The target was a BON domain-containing protein from the Cyanobacteriota/Melainabacteria group. Its site combined an exposed strand (L72 to T77), neighbouring strand residues V82 and K84, a helix bearing A53, K54, A57 and D61, an acidic loop (D67 to D70), and the N-terminal segment.

Target sequence: MSWLKRLFGLDRPKNAPSFSTQPQPQAQAGATTQQIPPERLGLNGEYDQSGLAKRVALAFDQDPTLDDIDTLYVAQTGSTVVLKGRVPDQQILNKMVSIARGVHGATSVETNQVTIG

The starting design was a 74-residue minibinder: GYIEVRIERDYKGNYWVDIEVERDDGRDVYIIFKVKKIRLYDVERADPNFGLTEVEIREIKRKIREAIREVLAQ

Folding the sequences together gives this model.
């Protein structure tokens, strides 16, 4: 259960009050700021290197026509979403692409490694 | 660089696999997927189009096997 919170950003990392002994020269707050690149924005507004991939994956999981699909990967490189694997038909793929393109921070969606059937 | 793999079961009984590959040159790859049944073979091979090396793929597979054993022991 606890790592599901981490995966979807439900359990913020609580750094102990160590802001005095661990130098963090970038005054990064744990709260959401406008300094976070859109593709690194986590599920709870924190900085998350894979925030775009997690938000795409969550969007698929929240869609009742897509949440039964377990043959497809969501990958992220920079602000690019890469879908890879297998989907049952073209309509499902079109829907996944549309959803992924709509996630904040996605600048492109690649599907050249998705197979139908 | 480092590689980290986590697997967690959600309340619906699905397994979420989270793979993080961070490289010293900044070419990081993050892979997330959900499976209904977790098997040692589910993430057998990372595709070269993710930009993963054979060494990285072997390490990912090893960590996936470890993570599967841990989640199934729960």
């Amino acid at each position: 259960m606890s790592w599901l919170k981490r995966l979807f950003g439900l359990d913020r990392p609580k750094n102990a009050p160590s802001f005095s002994t661990q130098p963090q020269p970038q005054a990064q707050a744990g709260a959401t700021t406008q300094q976070i690149p859109p593709e690194r924005l986590g599920l709870n507004g924190e900085y998350d290197q894979s925030g775009l991939a997690k938000r795409v994956a969550l969007a698929f999981d929240q869609d009742p026509t897509l949440d039964d699909i377990d043959t497809l990967y969501v990958a992220q490189t920079g602000s690019t979403v890469v879908l890879k694997g297998r989907v049952p038909d073209q309509q499902i793929l079109n829907k996944m692409v549309s959803i992924a393109r709509g996630v904040h921070g996605a600048t492109s969606v690649e599907t050249n490694q998705v197979t139908i059937g | 660089g480092y590689i980290e793999v986590r697997i967690e079961r959600d309340y619906k009984g699905n397994y979420w696999v989270d793979i993080e590959v961070e490289r010293d040159d900044g070419r990081d790859v993050y892979i997330i997927f959900k499976v209904k049944k977790i098997r040692l073979y589910d993430v057998e091979r990372a595709d070269p189009n993710f930009g993963l090396t054979e060494v990285e793929i072997r390490e990912i597979k090893r960590k996936i096997r470890e993570a599967i054993r841990e989640v199934l022991a729960q």

Its third strand paired with the target's, through backbone hydrogen bonds from binder Y30 to target Q76 and binder I32 to target V74. All structures and effects on binding were predicted by computer, not measured. Mutations always refer to the binder, and each variant was compared with its parent, the best design up to that point.

The I7M/E20T/I31Q/N49V variant was expected to weaken binding. No reliable pose emerged. In the parent, binder I31 had rested against target Y73 and binder N49 against target Q113. Polar glutamine may have suited the aromatic ring less well than isoleucine, but the four mutations could not be separated.

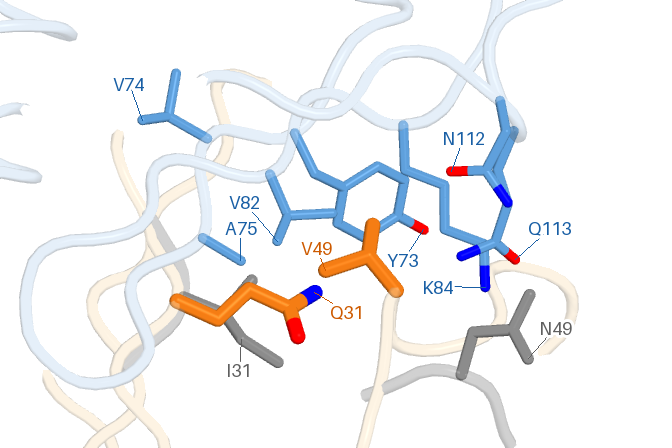
N49V and I31Q, overlaid on the parent's pose near target Y73, K84 and Q113, with old side chains gray, new ones orange and target residues blue. The close-ups each come from a single predicted structure, whose polar contacts are dashed; the text goes by what most predictions agree on, which may be fewer bonds.

E8M/F50W was evaluated next, and the prediction was strongly unfavorable. Binder E8 had lain against target L4, and binder F50 against target A75, V82 and the K84 side chain. The larger tryptophan might not have fitted that patch, although the variant could not be placed with confidence and E8M may have contributed.

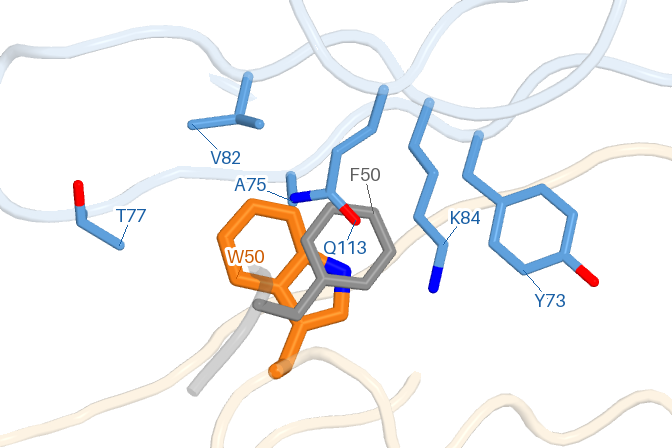
F50W beside target A75, V82 and K84.

The binder was then altered by E8D, which left its predicted grip about as it was. The shorter acid gave up target L4 and only grazed target R6. Elsewhere, binder D28 gained a backbone hydrogen bond to target T77, and binder Y30 and F50 met target Q76 and Y73, respectively. These additions brought no clear benefit, and the parent was retained.

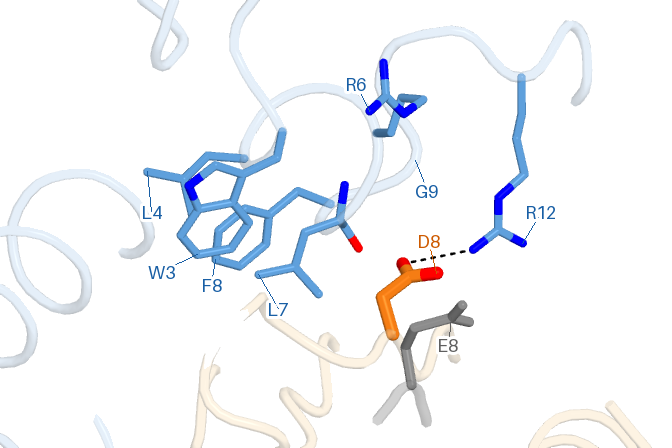
E8D near target L4, R6 and L7.

With R6M/I7V/I31S/K34E, binding was expected to fall far below the parent's. Binder K34 had formed a salt bridge with target D61 and a hydrogen bond to the target D67 backbone, so glutamate there would probably be repelled. The side chains that had met target W3 (binder R6) and Y73 (binder I31) were also replaced, and no dependable pose was available to apportion the loss.

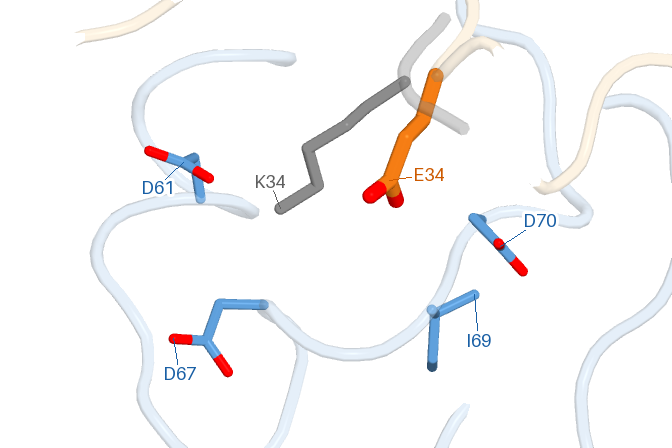
K34E, overlaid on the parent's pose near target D61 and D67.

With V29G/K36M in place, the binder was predicted to underperform the parent by a wide margin. Its position on the target became uncertain. Binder K36 had lain along target D68 and D70, forming a salt bridge with D68 that methionine cannot make. Binder V29 had only brushed target Q76, but glycine could have loosened the pairing strand.

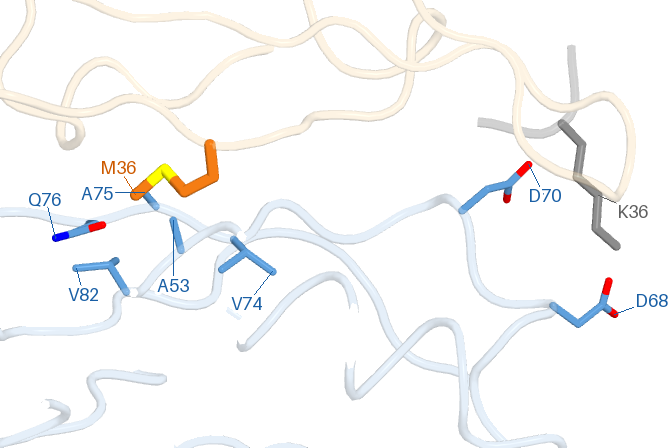
V29G/K36M's methionine, overlaid on the parent's pose near target D68 and D70.

When introduced into the binder, R6K/P48F improved predicted binding. Binder position 6 lost its contact with target W3. The new F48 lightly touched target Y73, which proline had not steadily reached, and binder F50 also settled against that tyrosine. More aromatic contact around Y73 was a plausible explanation, though neither mutation was tested alone. This variant became the parent.

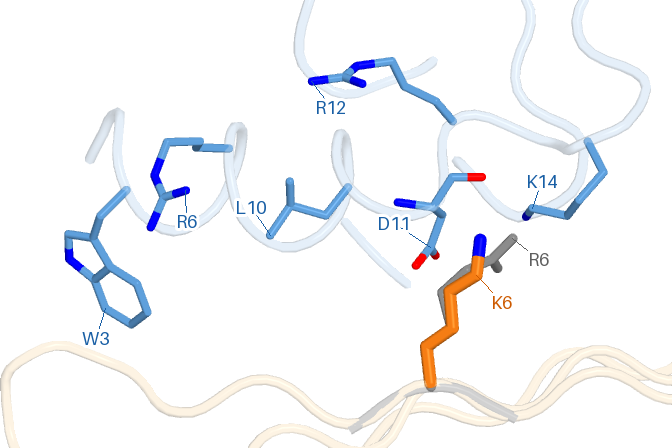
R6K near target W3 and R6.

E4Y/E8L/K12R/F33E was expected to weaken binding greatly. Binder positions 4 and 8 had no lasting contacts before or after. Position 12 switched its salt bridge from target D67 to D61, while E33 still met target Y73, offering a charge in place of an aromatic ring. The pose shifted, and binder V29, K34 and K36 lost contacts with target T77, the D67 backbone and D68, respectively.

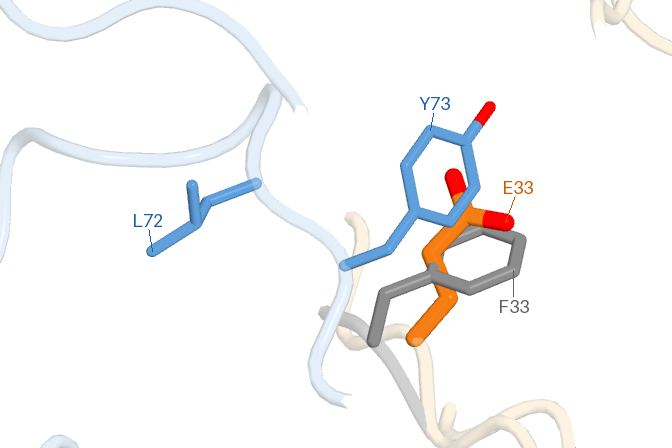
F33E beside target L72 and Y73.

For D10P/Y30W, the computed verdict was strongly unfavorable. Binder Y30 had hydrogen-bonded to target Q49 and lain against Q49 and S50, besides pairing with the target backbone. Tryptophan is bulkier and lacks the hydroxyl. Binder D10 had no stable contact in this parent, but proline could have distorted its strand. Without a trustworthy pose, either explanation remained possible.

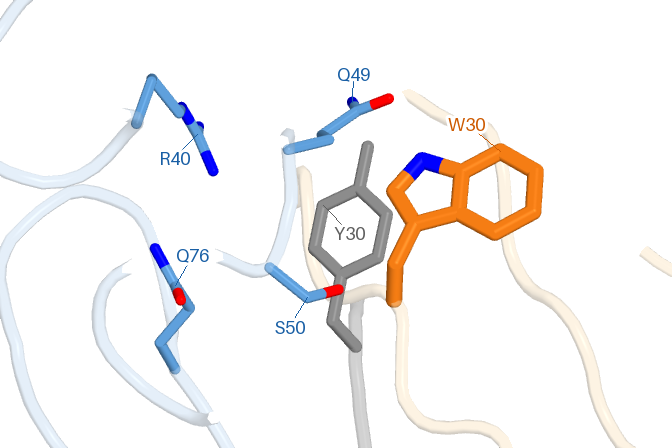
Y30W near target Q49, S50 and Q76.

The binder was next changed by Y2H/D28M/K36E/N49Q, and its modelled grip loosened sharply. No convincing complex was obtained. Binder Y2 had no consistent contact, and D28 and N49 only marginal ones, whereas K36 had held target D68 by a salt bridge and a hydrogen bond to its backbone. Reversing that charge beside an acidic loop was the likeliest cause.

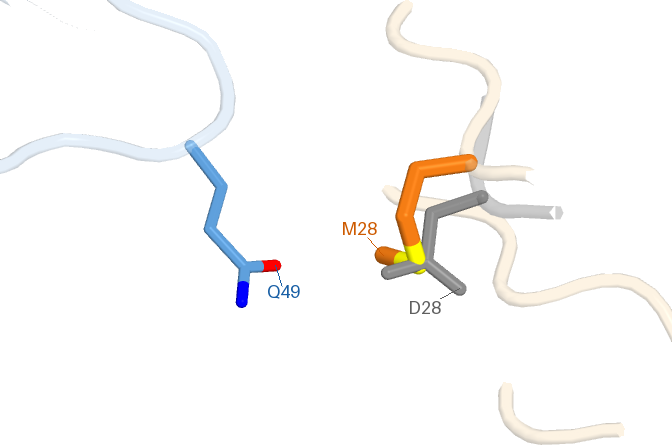
D28M near target Q49.

Once Y30W/I31V/I32S/F33L was introduced, expected binding dropped steeply. The mutations spanned the centre of the pairing strand, and the pose was left unresolved. Binder I32 had leaned on target A53 and K54, while binder I31 and F33 both met target Y73. Smaller side chains at these three positions probably removed nonpolar support for the backbone pairing, and Y30W may have added to the damage.

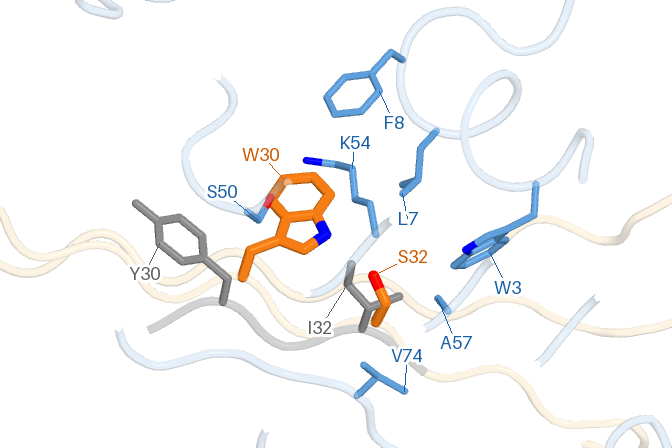
Y30W and I32S near target S50, K54 and V74.

With E8D/E22L/R39E/A46G, the binder was predicted to outbind the parent. Binder D8 rested against target L7, where E8 had lacked a regular partner, and G46 came just within reach of target Y73. Position 22 still skimmed target Q49, position 39 still had no firm contact, and binder K36 lost some contact with target D68. These small changes did not clearly explain the gain, and E8D alone had been neutral in the starting design. All four mutations were carried forward.

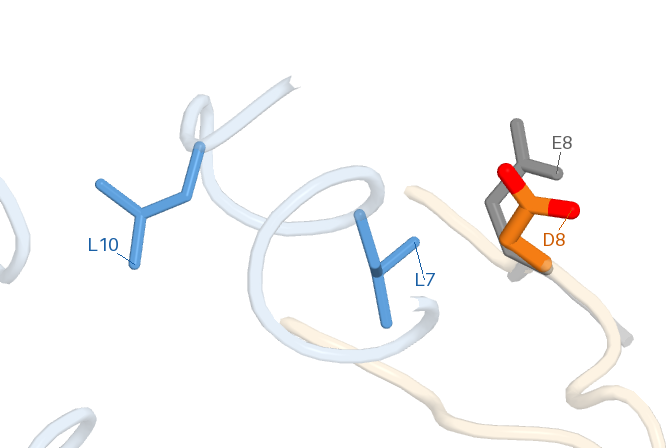
E8D near target L7 and L10.

Introduced on its own, V35I greatly improved predicted binding. Valine had only grazed target D70, and isoleucine made no persistent target contact. However, binder D18 gained a hydrogen bond to target W3, and binder I32 came to lie against the same tryptophan. The effect therefore seemed indirect, perhaps because the extra carbon adjusted the binder's own packing and the seating of its sheet. This variant became the parent.

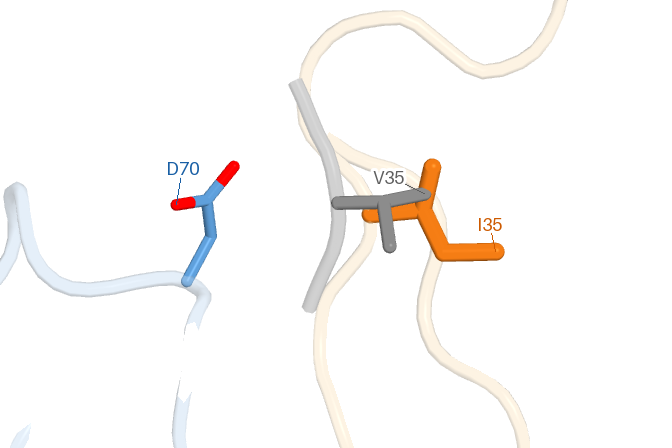
V35I near target D70.

D28A/K34M was expected to weaken binding considerably. Position 28 remained on the fringe of target Q76 and T77. Binder M34 merely brushed target D61, without lysine's salt bridge or its hydrogen bond to the target D67 backbone. Binder V29 and I32 also let go of target T77 and W3, respectively. Together with the earlier K34E variant, this suggested a need for positive charge at position 34.

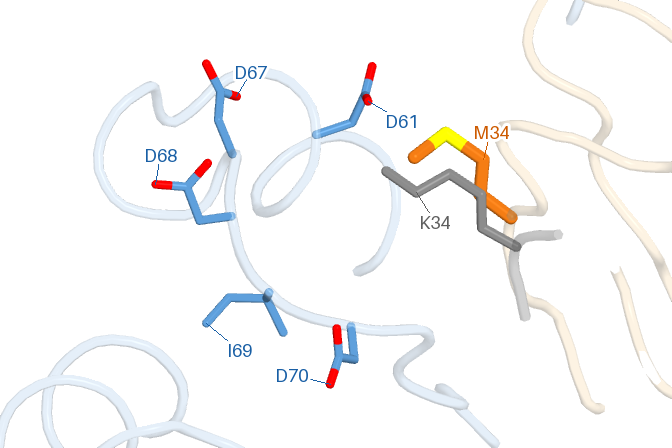
K34M near target D61 and D67.

D18T/E20F/F33Y/F48M was assessed, and the predicted effect was strongly unfavorable. Binder D18 had hydrogen-bonded to target W3 and formed a salt bridge with target K54, whereas threonine only skimmed target F8. Position 20 stayed marginal at target Q49, and binder Y33 and M48 both kept contact with target Y73. The pose moved and binder I32 lost target W3. Removing the acid was one plausible cause among several.

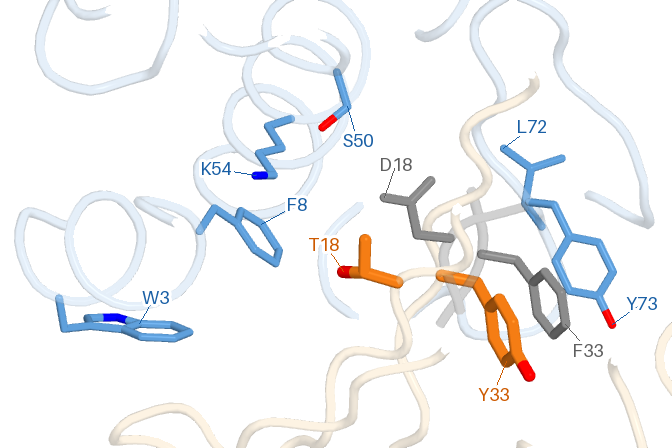
D18T and F33Y near target W3, K54 and Y73.

The binder was altered by F33Y alone, and its computed grip was much looser. Tyrosine still met target Y73, but the binder lost the K12 salt bridge to target D67, the D18 hydrogen bond to target W3 and the K34 hydrogen bond to the target D67 backbone. Binder K36 picked up a bond to that backbone instead. The added hydroxyl apparently disturbed the wider fit, and could have accounted for much of the previous variant's loss.

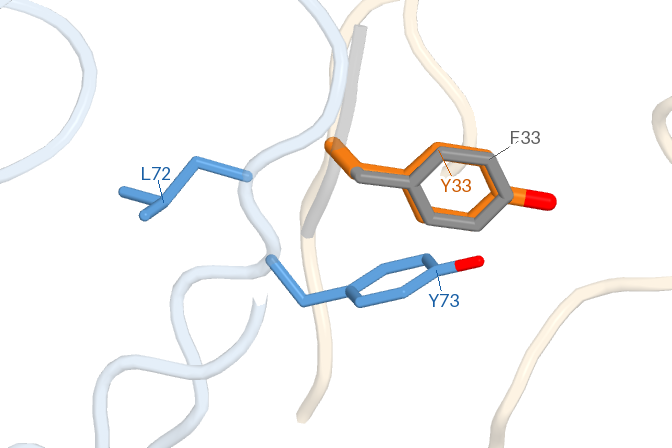
F33Y beside target L72 and Y73.

With Y11E/D28Q/I31L/F48R, binding was expected to decrease markedly. Binder Y11 had lain against target F8, and binder I31 and F48 against target Y73, while D28 had been peripheral. Exchanging two aromatic rings for charged groups and reshaping position 31 probably weakened these nonpolar contacts, but the pose was too uncertain to confirm it.

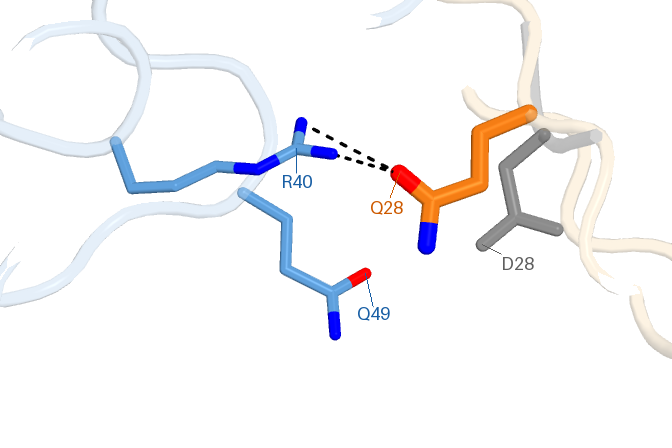
D28Q near target R40 and Q49.

The best design overall was the V35I variant, carrying R6K/E8D/E22L/V35I/R39E/A46G/P48F. It had a confidently modelled interface and was predicted to bind far better than the starting design.

Final sequence: GYIEVKIDRDYKGNYWVDIEVLRDDGRDVYIIFKIKKIELYDVERGDFNFGLTEVEIREIKRKIREAIREVLAQ

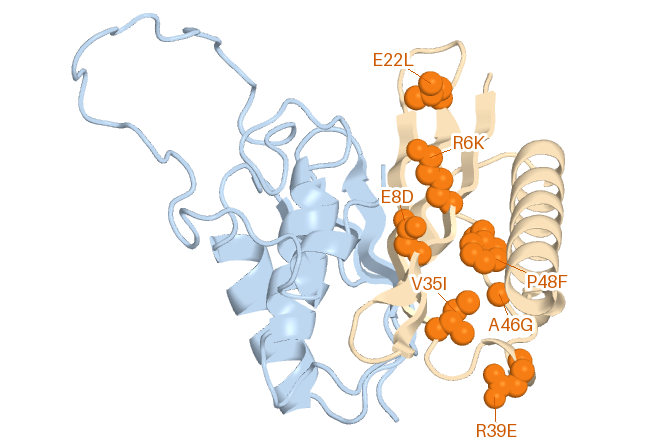
The final complex, with the target pale blue, the binder pale orange and side chains that differ from the start as orange spheres.

The predictions favored a binder that paired its strand with target V74 and Q76 through Y30 and I32, and surrounded target Y73 with nonpolar side chains at I31, F33, F48 and F50. Binder F50 also covered target A75, V82 and K84. Binder Y11, W16 and I32 supplied further hydrophobic contact with the target's N-terminal segment and the helix bearing A53 and A57. Isoleucine was preferred over valine at binder position 35, despite lacking a steady contact.

The favored charges complemented the target: binder K12, K34 and K36 faced target D61, D67 and D68, while binder D18 and D47 met target K54 and K84. The clearest change to avoid was a hydroxyl on binder F33. Neutralizing or reversing binder K34 or K36, enlarging Y30 or F50, and replacing I31 or I32 were also disfavored, although that evidence came only from variants with several mutations.